The target is the putative Se/S carrier protein-like domain-containing protein from Anaerococcus.

Target sequence: MKLVAGFDTTNDALLMENFCKNKKINGELIPVPEEFGAGCGLAFRFDDENFEKIKKILNDENISYKILKILDI

Starting antibody Fv: VH: QVQLVQSGAEVKKPGASVKVSCKASGYTFTSFWINWVRQAPRQGLEWMGMISFEDGTTRYAQKFKDRVTMTRDTSTSTVYMELSSLRSEDTAVYYCARLNVVTKNGETIAYWGQGTLVTVSS VL: DIVMTQTPLSLSVTPGQPASISCRSSESYNQRIAMLLIYWYLHKPGQPPQLLIYLLSKRASGVPDRFSGSGSGTDFTLKISRVEAEDVGVYYCMQRVQLPLTFGGGTKVEIK

This is the structural model for those sequences.
Amino acid sequence: MKLVAGFDTTNDALLMENFCKNKKINGELIPVPEEFGAGCGLAFRFDDENFEKIKKILNDENISYKILKILDI
Amino acid sequence: QVQLVQSGAEVKKPGASVKVSCKASGYTFTSFWINWVRQAPRQGLEWMGMISFEDGTTRYAQKFKDRVTMTRDTSTSTVYMELSSLRSEDTAVYYCARLNVVTKNGETIAYWGQGTLVTVSS
Amino acid sequence: DIVMTQTPLSLSVTPGQPASISCRSSESYNQRIAMLLIYWYLHKPGQPPQLLIYLLSKRASGVPDRFSGSGSGTDFTLKISRVEAEDVGVYYCMQRVQLPLTFGGGTKVEIK
């Protein structure tokens, strides 16, 4: 199971990737999984399994995303 | 295994409507979307829209938004695409598809129904 | 809507020879977006479309290594290093950058 972020725009997806690199949060951009039905074709998969820690960091830093889901990928 | 099985071929007159079904099976979670893609004879592939199986939310291509309605019935695991005000250029094979299933290995898989021929003729 | 323009419209190839199919998008993408959102399909008559290439250059499961994808900016290419009889059909590029999903007009590959 992995935490995955979906976005409104490809720019927001790229910003997430840069944020995670700067904070040394493991993850990568992936094609948006079908579960999202999003207008943006990019998603970000977090490889860190501490989902609550990741969610807190994203909220504390006000990083833009549309939706978070836990997916079996 | 994931499978999408569509209803049979239809012959319609101009001005009528057609409703194509797509029965999904082999899924574990209901959070998938069903896309509809068509191909007219001697034409390319054309995306028409998609519907969330989980909550019925729809996204339609602008070209079709005034004539297409997609619905789903969770009790029968079936999605429907209805196209109204049919014209001869709507003659096509209509496909339902799950286009971007991402596996644990990071691979992308697409699952397609077998296709439904809709013929619109006078 | 993003327009995907394919060339050539058709291609007649001697078995064992290479084939190259071009796809041009109406919008330019940086390499990272292109790498993630450009797909190729093969559509054979009587069958559903078959995913060949996802993420610009990655082969779908079961797709032979004679197929390769590449590109940048607005220009994307599918290459078949040695065309075989089973490769006959219509090839489509597709973008998933934004909705509506749009396909190229198709390139018919046939054996001469």

All structures and effects on binding are computed predictions, not measurements.

The first candidate, L:M35→L, is predicted to leave binding about the same. (H: and L: mark the antibody's heavy and light chains, each numbered sequentially; target residues have no prefix.) Neither side chain makes steady target contact from this CDR-L1 position, which may explain the indifference. The starting antibody remains the working design.

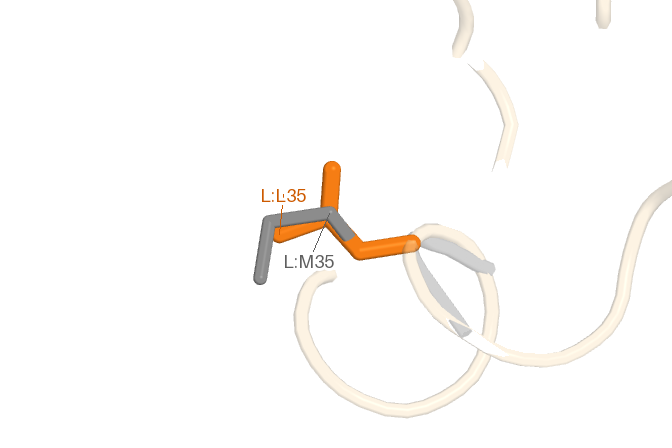
L:M35→L has no target residue near enough to draw; close-ups show the old side chain in gray, the new in orange and target residues in blue. Only one of the repeated predictions is pictured each time, with dashes for its possible hydrogen bonds; the text goes by what most predictions agree on, which may be fewer bonds.

H:R98→E, in CDR-H3, is predicted to impair binding and is dropped. The arginine rests against E34 and forms a salt bridge with it, whereas the glutamate candidate cannot be placed reliably on the target. Reversing the charge probably turns an attraction into a repulsion.

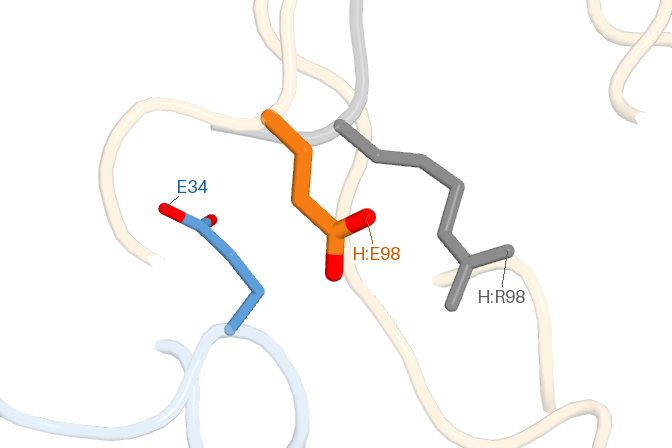
H:R98→E, shown with E34.

With H:N100→Q, also in CDR-H3, the modelled interaction gets stronger. Asparagine hydrogen-bonds to the V32 backbone and shares a main-chain bond with E34; the longer glutamine only grazes E34. A few other heavy-chain contacts lapse, but L:L36 gains contact with P31, and L:R96 bonds to the backbones of A38 and G39. The benefit may therefore come indirectly, through the light chain. The change enters the working design.

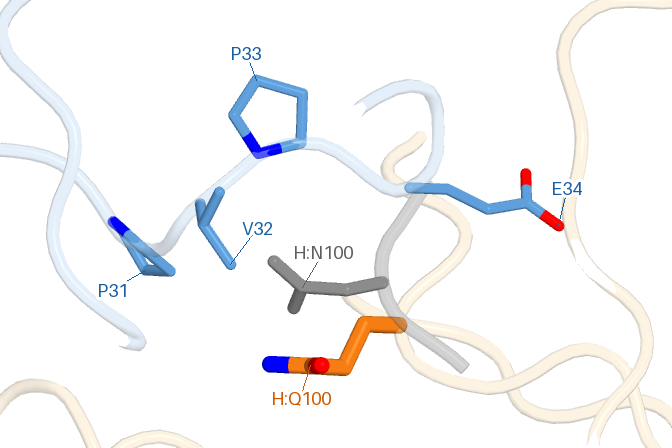
H:N100→Q, shown with P31, V32, P33 and E34.

L:L99→Y, in CDR-L3, underperforms badly in silico and is set aside. Leucine lies against G39 and makes a main-chain hydrogen bond with it. Tyrosine meets A38 instead, and H:W33 loses its hold on E35 and F36, despite gains in CDR-H3. Leucine's compact, nonpolar shape seems to suit this spot better.

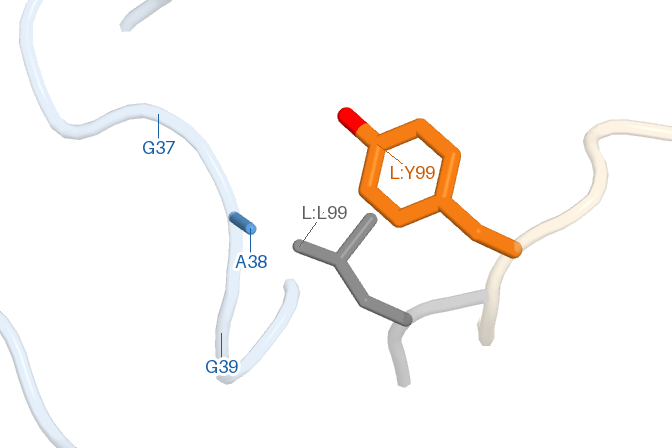
L:L99→Y, shown with G37, A38 and G39.

H:S31→N, in CDR-H1, makes little difference to predicted binding. Both small polar residues sit against E35, so the amide apparently adds nothing useful. The working design keeps serine.

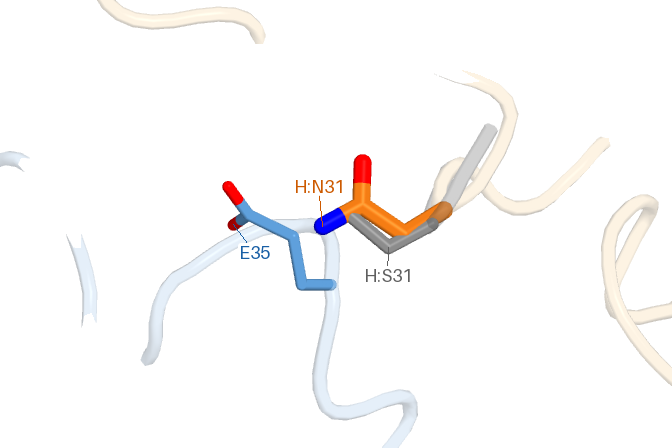
H:S31→N, shown with E35.

L:L36→I, in CDR-L1, is predicted to diminish binding sharply. Leucine nestles against P31 and L42, while isoleucine finds no lasting contact. H:W33, L:L37 and L:R96 also lose contacts, with E35, G41 and A38 respectively. The two side chains are isomers, so the likely problem is shape: isoleucine branches closer to the backbone. Leucine stays.

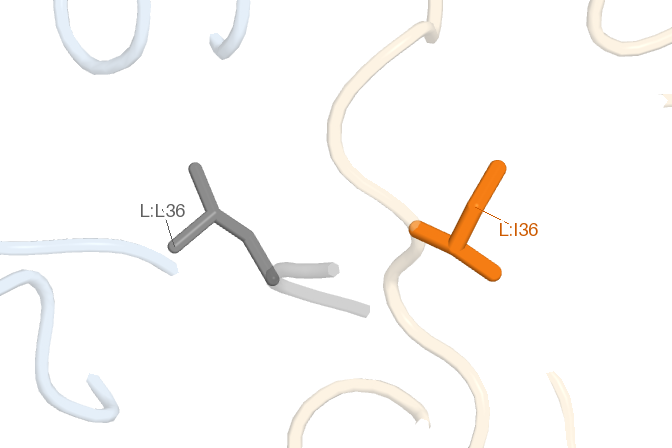
L:L36→I, with the old binder overlaid on the new pose and no target residue near enough to draw.

After L:R96→W, in CDR-L3, the modelled interaction gets weaker. Tryptophan preserves the packing and main-chain bond at G41 but loses arginine's hydrogen bonds to the A38 and G39 backbones. Neighboring L:V97 and L:Q98 lose bonds too, though the heavy chain gains some. A rigid ring is probably a poor substitute for a flexible hydrogen-bond donor along this target loop, and arginine is retained.

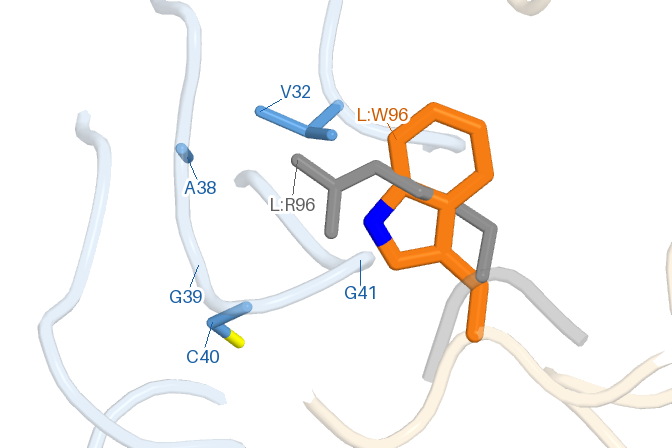
L:R96→W, shown with V32 and A38 through G41.

The candidate carrying L:Q98→V, in the same CDR, is predicted to impair binding severely and is discarded. Glutamine hydrogen-bonds to the backbones of D8 and G39, whereas valine merely brushes G39. H:W33 also loses its bond to E35 and its contact with F36. Valine presumably lacks the reach and polarity to bridge the two target loops.

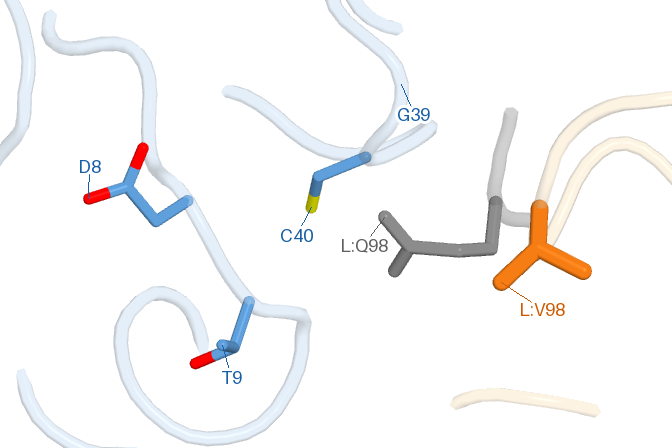
L:Q98→V, shown with D8, T9, G39 and C40.

Next door, L:V97→Y underperforms the working design in silico. Valine's main chain bonds to that of G41; tyrosine gives this up and leans on T10. L:R96 also loses its bonds to A38 and G39, suggesting that the larger ring pushes CDR-L3 out of register. Valine is kept.

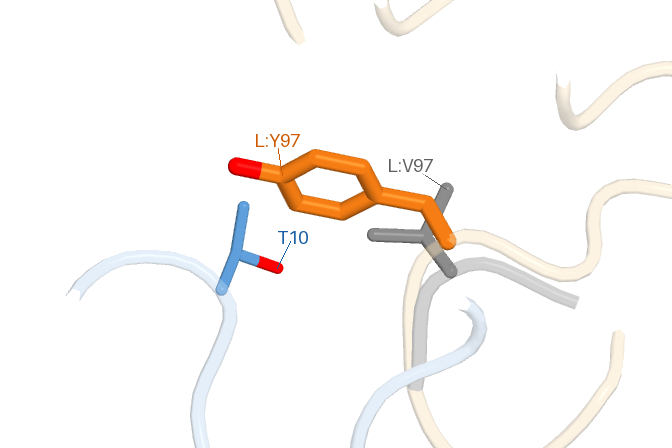
L:V97→Y, shown with T10.

H:R59→S, in CDR-H2, is predicted to diminish binding and is not adopted. Arginine touches G37 and hydrogen-bonds to its backbone, while serine, probably too short, has no consistent partner. New contacts appear elsewhere in the heavy chain, but H:W33 comes away from E35 and F36.

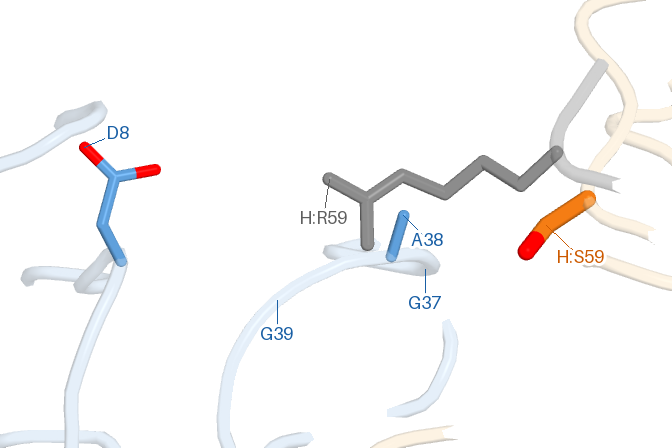
H:R59→S, shown with D8, G37, A38 and G39.

L:L37→P, in CDR-L1, is predicted to boost binding. Proline keeps leucine's contacts with G41 and L42 and adds T10. Elsewhere, H:M50 meets G37, L:L55 meets L42 and L:R96 meets C40, although L:L36 leaves P31 and L42, and H:K104 loses its salt bridge to D72. Proline restricts the backbone and may hold the loop in a better-fitting shape. It joins H:Q100 in the working design.

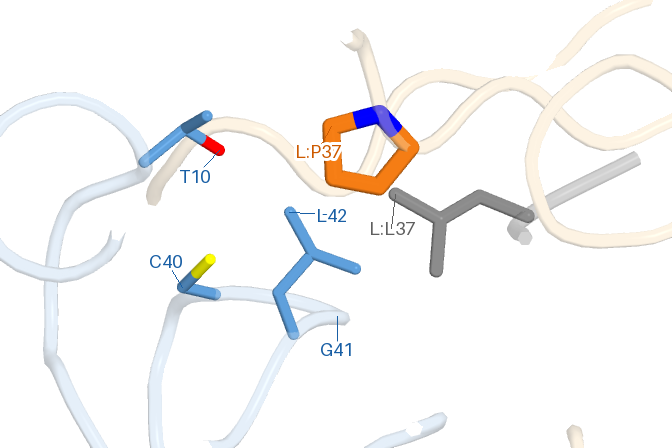
L:L37→P, shown with T10, C40, G41 and L42.

With L:N30→D, also in CDR-L1, the modelled interaction is essentially unchanged. Neither residue steadily engages the target, so the added negative charge probably has little to act on. Asparagine remains.

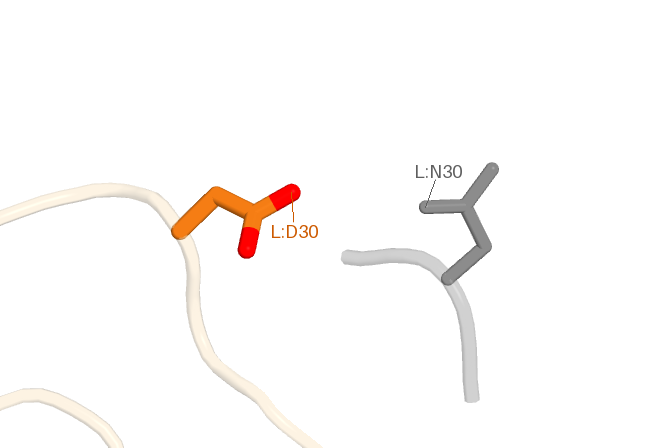
L:N30→D, with the old binder overlaid on the new pose and no target residue near enough to draw.

Back in CDR-L3, L:L99→R makes the modelled interaction much weaker and is rejected. Leucine's packing against G39 gives way to glancing contact with A38 and G39. H:W33 lets go of E35, and H:R59 loses a salt bridge with D8. Like tyrosine, the long, charged arginine appears to unsettle contacts beyond its own site.

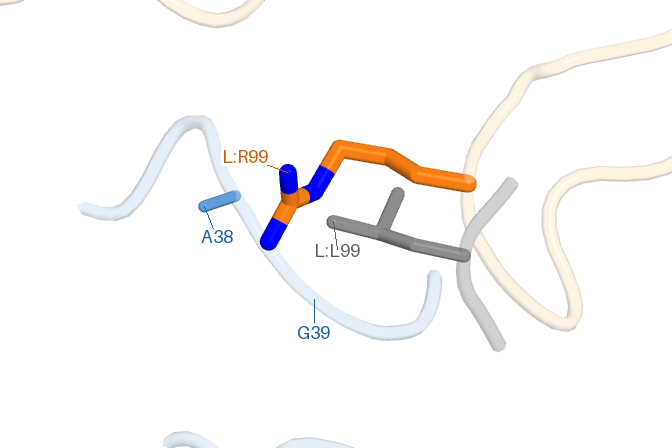
L:L99→R, shown with A38 and G39.

The opposite charge, L:L99→E, is also predicted to impair binding greatly. Glutamate still lies against G39 and even hydrogen-bonds to its backbone, so its own contacts do not explain the result. Farther away, H:W33 loses packing with E35, H:R59 its bond to G37, and L:Q98 its contact with T9. Taken together, the replacements suggest a preference for a modest aliphatic side chain, and leucine stays.

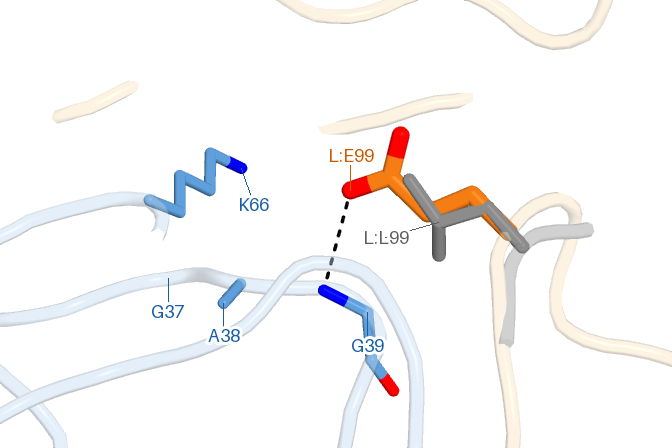
L:L99→E, shown with G37, A38, G39 and K66.

H:S31→K, in CDR-H1, is predicted to improve binding. Lysine keeps serine's contact with E35 and adds a main-chain hydrogen bond to it, while H:F29 also settles against E35. Since neutral asparagine made little difference in an earlier working design, the positive charge may help draw the loop toward this acidic patch, although no salt bridge appears. The change is kept.

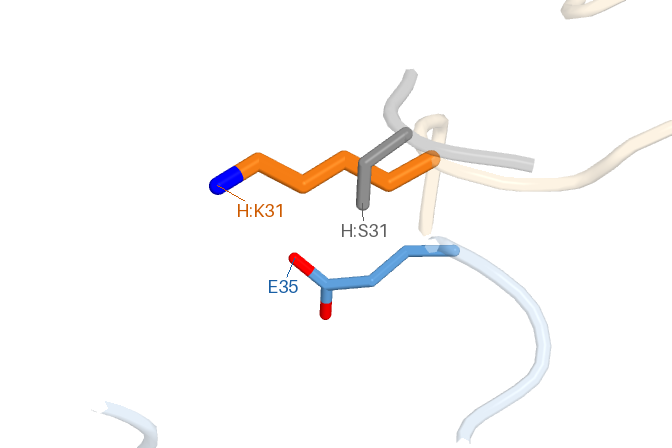
H:S31→K, shown with E35.

The best design combines H:S31→K, H:N100→Q and L:L37→P. It far outperforms the starting antibody in silico, and its interface is predicted with confidence.

Final design: VH: QVQLVQSGAEVKKPGASVKVSCKASGYTFTKFWINWVRQAPRQGLEWMGMISFEDGTTRYAQKFKDRVTMTRDTSTSTVYMELSSLRSEDTAVYYCARLQVVTKNGETIAYWGQGTLVTVSS VL: DIVMTQTPLSLSVTPGQPASISCRSSESYNQRIAMLPIYWYLHKPGQPPQLLIYLLSKRASGVPDRFSGSGSGTDFTLKISRVEAEDVGVYYCMQRVQLPLTFGGGTKVEIK

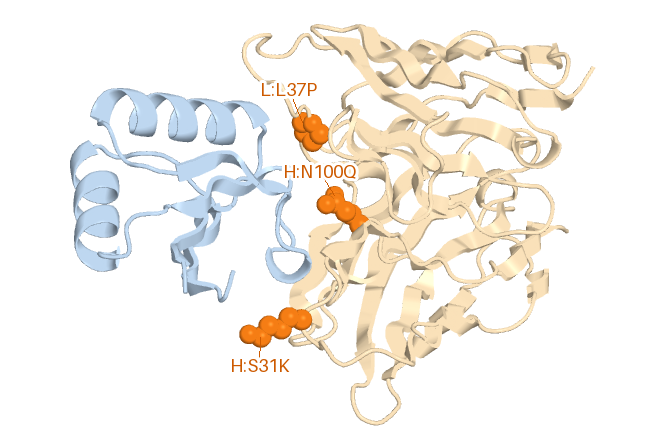
The whole final complex, with the target in pale blue, the binder in pale orange and the side chains that differ from the start as orange spheres.

The predictions favor a binder that meets the acidic E34 and E35 with positive and aromatic side chains: H:R98 for the salt bridge, H:K31 alongside, and H:F29, H:F32 and H:W33 for packing. Along the glycine-rich loop from G37 to G41, they favor long hydrogen-bond donors at H:R59 and L:R96, with polar L:Q98 nearby at T9. Compact nonpolar residues complete the fit: L:L99 at G39, L:V97 at T10, and L:P37 against G41 and L42. H:Q100 seems to help indirectly.

The predictions disfavor a negative charge facing E34, short replacements for H:R59 or L:Q98, bulky rings at L:R96, L:V97 or L:L99, and either charge at L:L99. Even isoleucine for L:L36 is costly where that leucine touches the target. Every large predicted loss also disturbs H:W33 at E35, so that contact appears worth protecting, even when the change lies on the other chain.